The target is an IPExxxVDY family protein from a Bacteroidota bacterium.

Target sequence: MRKTKFIVDHELEASVIGLVSTLKDYKLAWNINQVFKIDLFMQPELRIELVKDTDLSITNYLYSTEFQQIRLIKNKSNEANSGYLIPELVNFDFFIMISGENDLSSDDPVFDKMHTIKGINYFQLIDVSKLKSKDNFIF

Starting minibinder sequence: DLLEKLRALQEAAKELWFEFEDKMMKAMEEGNDDDEELEKLFEAFQEKFEPVMEEYFEVYEELRKQLREEREKEEEQ

Here is the predicted structure of the unmutated complex.
Amino acid sequence: MRKTKFIVDHELEASVIGLVSTLKDYKLAWNINQVFKIDLFMQPELRIELVKDTDLSITNYLYSTEFQQIRLIKNKSNEANSGYLIPELVNFDFFIMISGENDLSSDDPVFDKMHTIKGINYFQLIDVSKLKSKDNFIF
Amino acid sequence: DLLEKLRALQEAAKELWFEFEDKMMKAMEEGNDDDEELEKLFEAFQEKFEPVMEEYFEVYEELRKQLREEREKEEEQ
């Protein structure tokens, strides 16, 4: 999609977990699916136009129910001469976005499950309110 | 119509992903799950998936064009 695909236009109401991982995206999606018992599946890449004429093309997986959406998205663009979805967080390879619920606390049970996902070297709940590029999560 | 075509393309993409996922599951059950083998499975999936996604983007762009034209006609009235 150009700026965003066919997405409902509202403020970001999602918790974001940053991931450090050297896994291929499809293998990471598989590992997440096994631990959380969900069905992330590959979506069309997010095509986001930045200030320049260069588009980002971002790997995107989605699991959606009536009450919740969970996304796995890659930070680094797939395009040559690529940038990042969130340039101030270049050390994170992926983000998990959990929408339909408000703020996760750092002691949420989801983080116990996160520790069991094979191939995640590090994860951190991201304070999205502090990001200059936070609008790039709205798509 | 274009919206029905988008839905059909999304379903086709979803079915291709599930076919790939099933092959990954079989590979893991058989112990053939090293990175090179999984990459081969993913590449085979991608060869089928990429054309579906290119058509999806073409149809999506056409739909956006039609919706924009409809708004412009309503504003002229």

All structures and binding outcomes described here are computed predictions, and none comes from an assay.

The first design changes binder glutamate 54, which has no stable contact with the target, to lysine. With the starting sequence as the parent, the predicted binding outcome is a wash. Lys54 also stays free, which probably explains why the charge reversal matters so little, although binder Phe57 gains a contact with target Glu45. The parent is kept.

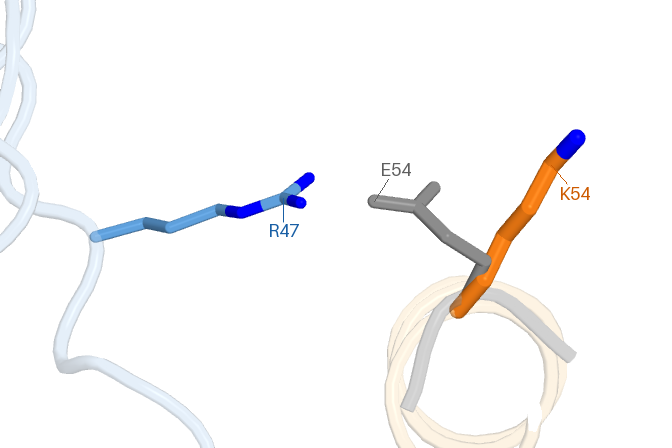
Glutamate 54 to lysine near target Arg47, with the old side chain in gray, the new one in orange and target residues in blue. Dashes in these pictures mark polar contacts in a single prediction; the description keeps to bonds found in a majority of the models.

Binder phenylalanine 57, which rests against target Pro44 and Arg47, is changed to methionine. When this substitution is introduced, predicted binding holds steady. Met57 loses Arg47 but still reaches Pro44, suggesting that a long, flexible hydrophobic side chain can stand in for the ring. The parent is unchanged.

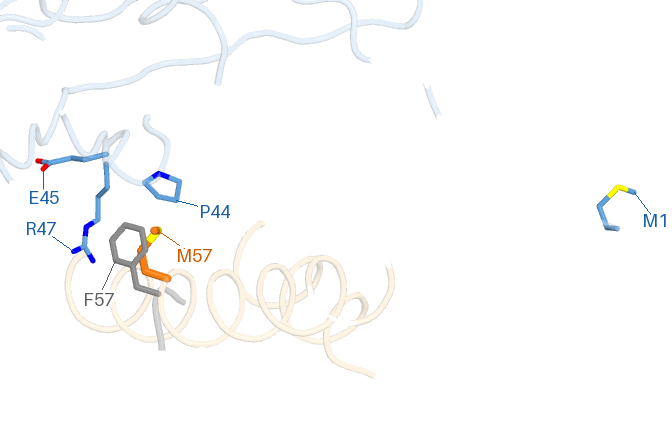
Phenylalanine 57 to methionine, with target Pro44, Glu45 and Arg47.

The next design changes tyrosine 60 to valine, at a position in the binder's second helix with no lasting target contact. The computed verdict is beneficial. Val60 does not engage the target either, so the contacts do not explain the gain. This design becomes the parent.

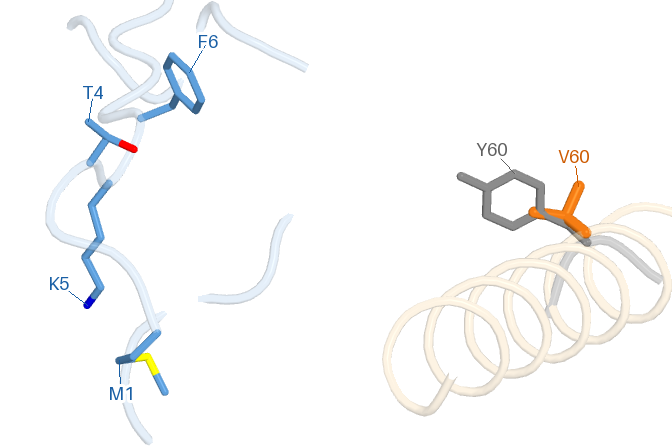
Tyrosine 60 to valine, with target Met1, Thr4, Lys5 and Phe6.

Four binder substitutions are combined: phenylalanine 20 to tryptophan, methionine 24 to valine, glutamate 39 to tyrosine and phenylalanine 42 to asparagine. In the parent, both phenylalanines contact target Tyr26, which Glu39 only grazes; Phe42 also meets target Met42, and Met24 lies against target Trp30. With these installed, the design is expected to be a far inferior binder. No reliable complex emerges. Reshaping so much of the surface around Tyr26 may spoil the fit, but no single substitution can be blamed, and all are dropped.

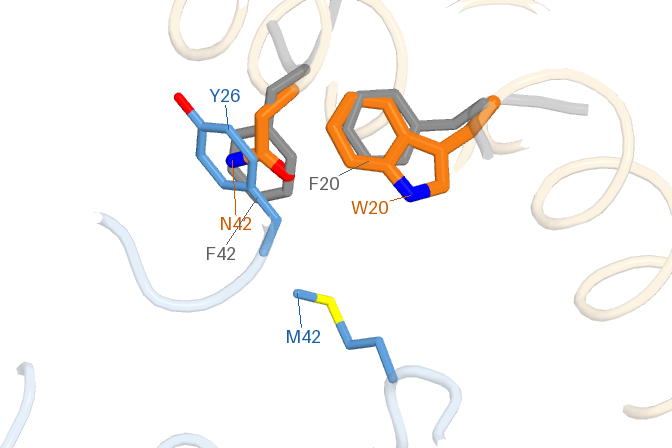
Phenylalanine 42 to asparagine and phenylalanine 20 to tryptophan, overlaid on the parent's pose with target Tyr26 and Met42.

Another design changes binder glutamate 21 to valine, methionine 28 to serine, phenylalanine 45 to isoleucine and phenylalanine 49 to leucine. On the target, Glu21 touches Trp30, Met28 touches Lys27 and Trp30, and both phenylalanines touch Met42. The predicted effect on binding is strongly unfavorable. Val21 keeps its contact, but Ser28 and Ile45 lose theirs, and Leu49 only brushes Met42. Binder Met53 now reaches target Met42, and binder Trp17 forms a hydrogen bond to the backbone of target Leu40, but these apparently cannot offset the lost hydrophobic packing. The parent stays.

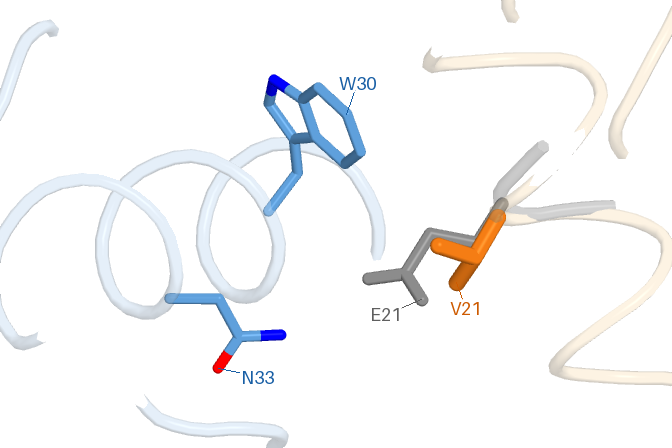
Glutamate 21 to valine, with target Trp30 and Asn33.

Binder methionine 24 is next changed to glutamine, along with glutamate 39 to valine, phenylalanine 45 to leucine and phenylalanine 57 to tyrosine. The original residues respectively contact target Trp30, Tyr26 (lightly), Met42, and Pro44 with Arg47. In the prediction, this set appears highly unfavorable to binding and is discarded. The binder cannot be placed with confidence. Weaker nonpolar cover over target Trp30 and Met42 is a plausible cause, though the individual effects cannot be separated.

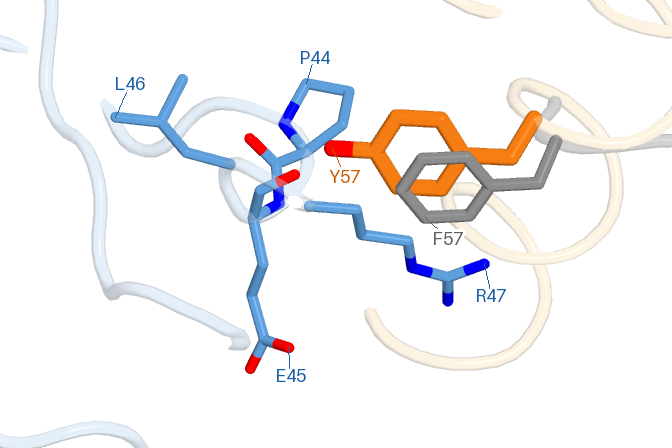
Phenylalanine 57 to tyrosine, overlaid on the parent's pose with target Pro44, Glu45, Leu46 and Arg47.

Binder phenylalanine 20, which lies against target Tyr26, is changed on its own to glutamine. Relative to the parent, the predicted outcome is a large loss, and no dependable binding arrangement is found. A flexible polar amide probably cannot replace the flat, nonpolar surface that phenylalanine offers the tyrosine ring. Phe20 is retained.

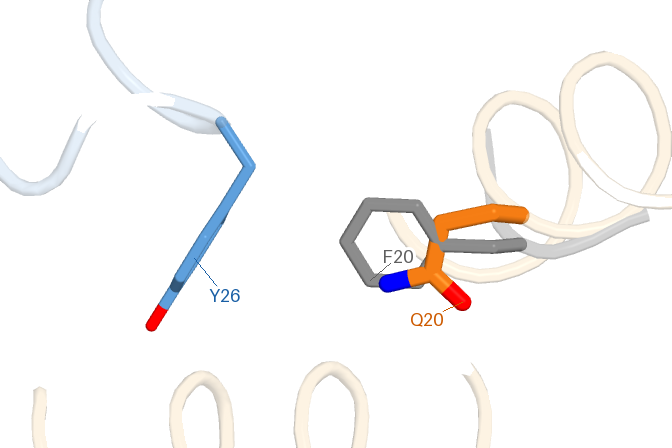
Phenylalanine 20 to glutamine, overlaid on the parent's pose with target Tyr26.

The following design changes binder glutamate 39 to tyrosine, phenylalanine 42 to leucine, phenylalanine 45 to tyrosine and phenylalanine 57 to aspartate. On the target, Glu39 skims Tyr26, Phe42 contacts Tyr26 and Met42, Phe45 contacts Met42, and Phe57 contacts Pro44 and Arg47. When these are introduced, predicted binding declines sharply. The geometry of the complex is uncertain, so any salt bridge from Asp57 to target Arg47 remains speculative. Altering several hydrophobic contacts at once may be too disruptive, and the parent is kept.

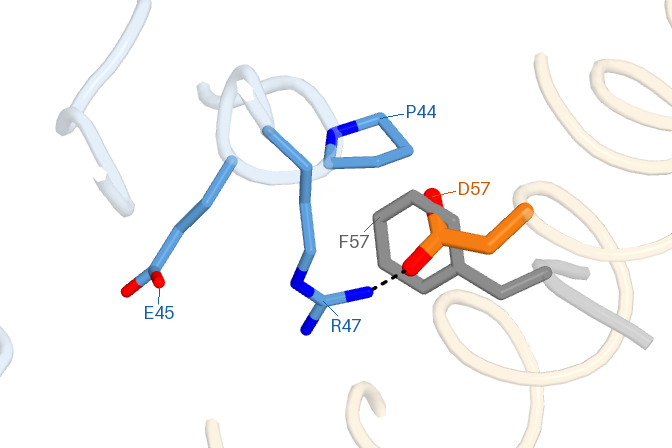
Phenylalanine 57 to aspartate, with target Pro44, Glu45 and Arg47.

Binder leucine 38, which leans on target Lys27, is changed to serine. The computed verdict is that this is inconsequential for binding. Ser38 forms a hydrogen bond to Lys27, perhaps making up for the lost packing. Elsewhere, binder Trp17 bonds to the backbone of target Leu40, while binder Glu21 approaches the like-charged target Asp39. The substitution is not carried forward.

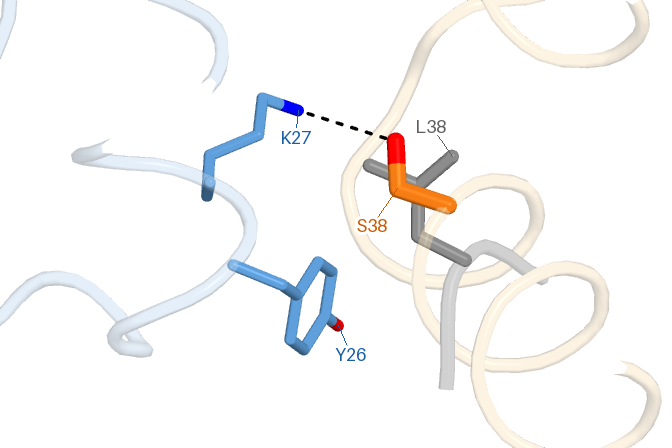
Leucine 38 to serine, with target Tyr26 and Lys27.

Binder phenylalanine 42, in contact with target Tyr26 and Met42, is changed to isoleucine with no other substitution. With Ile42 installed, the design is predicted to be a much poorer binder than the parent, and it yields no trustworthy complex. Isoleucine is hydrophobic but branched close to the backbone, so this site probably needs the shape of a flat ring more than hydrophobicity alone. The parent stands.

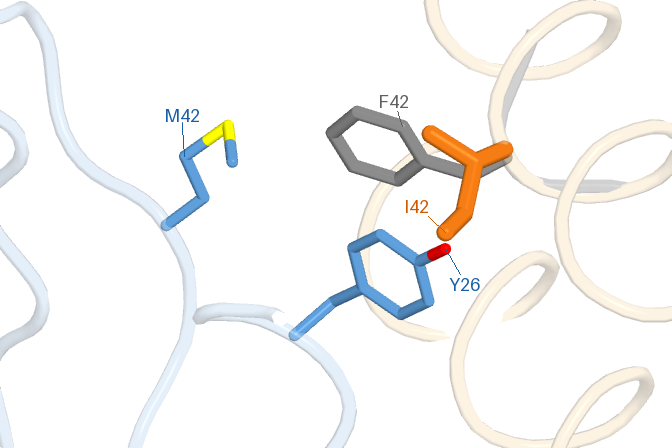
Phenylalanine 42 to isoleucine, overlaid on the parent's pose with target Tyr26 and Met42.

Binder phenylalanine 57, the partner of target Pro44 and Arg47, is now changed to threonine. The modelled effect on binding is unfavorable. Thr57 holds no stable target contact. Since methionine is tolerated here, the likely shortcoming is reach, with threonine too short to cover Pro44. Phe57 is kept.

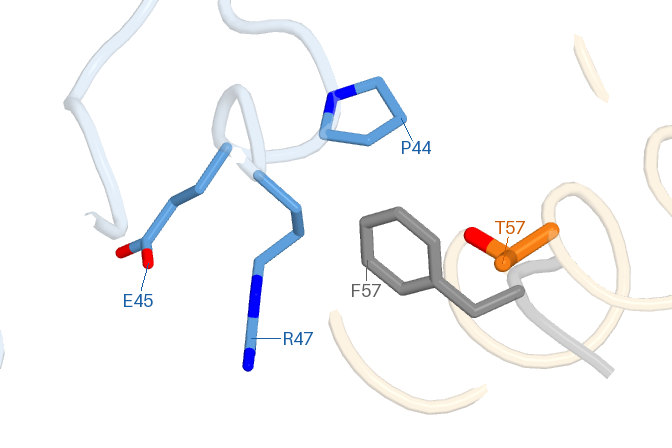
Phenylalanine 57 to threonine, with target Pro44, Glu45 and Arg47.

A further design changes binder lysine 14 to tyrosine, methionine 24 to phenylalanine, leucine 38 to phenylalanine and phenylalanine 42 to leucine. These positions respectively contact target Phe41, Trp30, Lys27, and Tyr26 with Met42. The combination appears, by prediction, very unfavorable to binding and is set aside. Its placement on the target is unresolved. Losing the ring at binder position 42 could suffice, as the isoleucine design suggests, but the added rings might also crowd the interface.

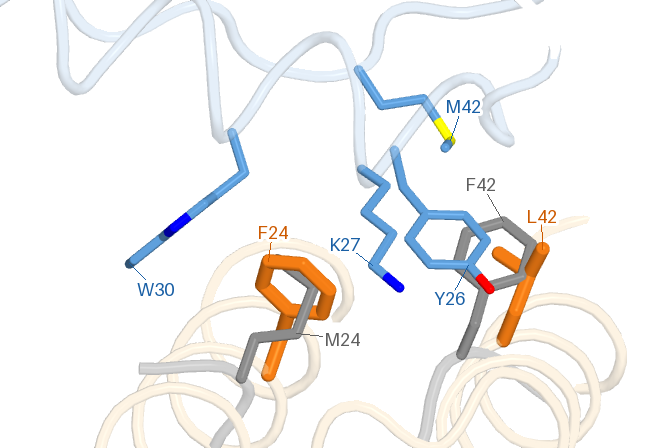
Methionine 24 to phenylalanine and phenylalanine 42 to leucine, with target Tyr26, Lys27, Trp30 and Met42.

Binder alanine 13 is changed to phenylalanine and glutamate 74 to leucine; neither original residue has a persistent target contact. Against the parent, the predicted binding outcome is a large gain. Phe13 settles against target Phe41 and Pro44, while Leu74 remains unengaged. Binder Gln10 and Trp17 gain hydrogen bonds to target Gln43 and the Leu40 backbone, respectively, and binder Phe49 also meets Gln43. The new ring plausibly fills unused space along this target loop, although neither substitution is tested alone. Both pass into the new parent.

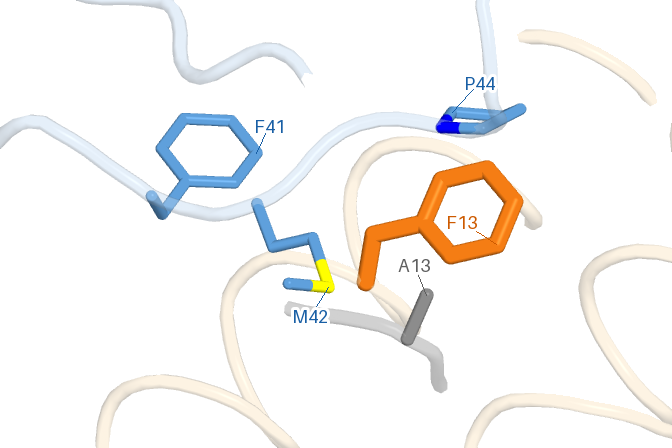
Alanine 13 to phenylalanine, with target Phe41, Met42 and Pro44.

The next design changes binder phenylalanine 20 to glutamate and phenylalanine 49 to leucine. Phe20 contacts target Tyr26, and Phe49 now spans target Met42, Gln43 and Pro44. When the pair is introduced, predicted binding falls steeply, and no credible complex is obtained. As with glutamine, a polar side chain at position 20 probably suits Tyr26 poorly; the contribution of Leu49 is unknown. Both phenylalanines are retained.

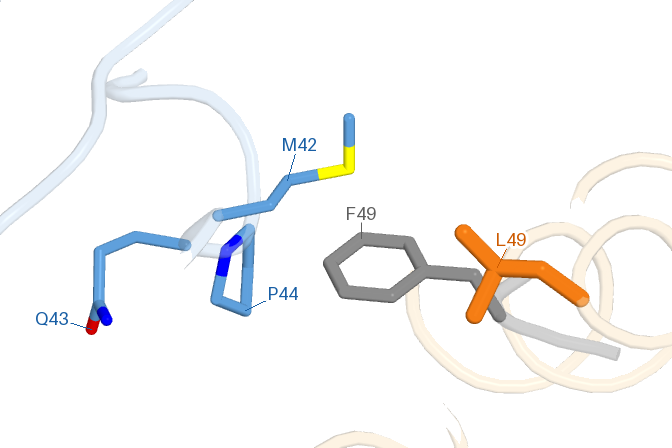
Phenylalanine 49 to leucine, with target Met42, Gln43 and Pro44.

Glutamate 75, near the binder's C terminus and without a stable target contact, is changed to aspartate. The computed verdict is no appreciable change in binding. Asp75 keeps the charge and likewise stays off the target, which presumably accounts for the result. The parent is unchanged.

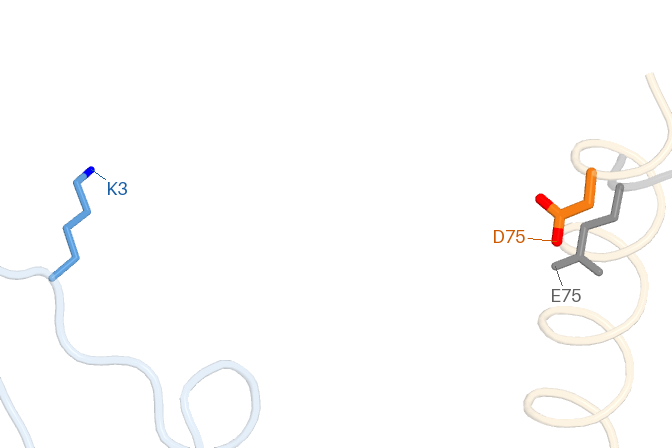
Glutamate 75 to aspartate, with target Lys3.

Binder glutamate 15 is changed to alanine, together with methionine 25 to glutamine, leucine 38 to tyrosine and phenylalanine 42 to histidine. Glu15 has no lasting partner on the target, whereas Met25 touches Trp30, Leu38 touches Lys27, and Phe42 touches Tyr26 and Met42. With these installed, the design is expected to be a superior binder, and it replaces the parent. Ala15 stays free, Gln25 keeps Trp30, Tyr38 reaches both Lys27 and Trp30, and His42 keeps Tyr26 while losing Met42. Binder Trp17, Phe18 and Met24 gain contacts with target Ala29, Phe41 and Tyr26, respectively. Tyrosine may cover the target helix more broadly while histidine preserves a flat ring beside Tyr26, but the credit cannot be divided.

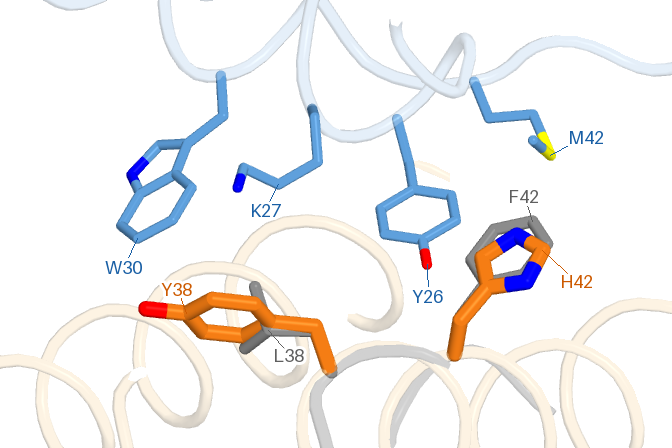
Leucine 38 to tyrosine and phenylalanine 42 to histidine, with target Tyr26, Lys27, Trp30 and Met42.

This last design is the best overall, with a confidently modelled interface and far better predicted binding than the start. It carries Phe13, Ala15, Gln25, Tyr38, His42, Val60 and Leu74.

Final sequence: DLLEKLRALQEAFKALWFEFEDKMQKAMEEGNDDDEEYEKLHEAFQEKFEPVMEEYFEVVEELRKQLREEREKLEEQ

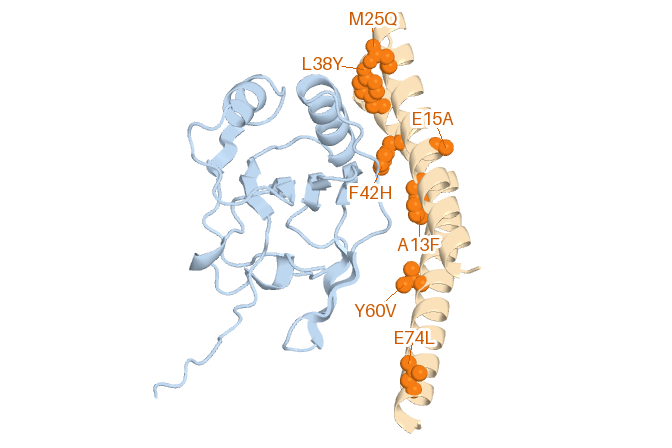
The final complex, with the target in pale blue, the binder in pale orange and side chains that differ from the start as orange spheres.

The predictions favor a binder that covers two neighboring parts of this target: the helix bearing Tyr26, Lys27 and Trp30, and the loop from Phe41 to Pro44. Binder Trp17 bridges them and forms a hydrogen bond to the backbone of target Leu40. Beside target Tyr26, the preference is for phenylalanine at binder position 20 and a flat ring, phenylalanine or histidine, at 42. Binder Met24, Met28 and Tyr38 cover target Trp30, although position 38 also tolerates serine.

Along the loop, the favored design places aromatic rings at binder positions 13, 18, 45, 49 and 56, with Lys14 against target Phe41 and Met53 against target Pro44. Position 57 appears to need a long hydrophobic side chain, either phenylalanine or methionine. Polar contacts complete the interface, from binder Gln10 to target Gln43, binder Glu21 to target Asn33, and binder Glu39 to target Lys24 and Tyr26. The predictions argue against polar replacements for binder Phe20, loss of the ring at 42, short side chains at 57, and trimming several hydrophobic contacts at once.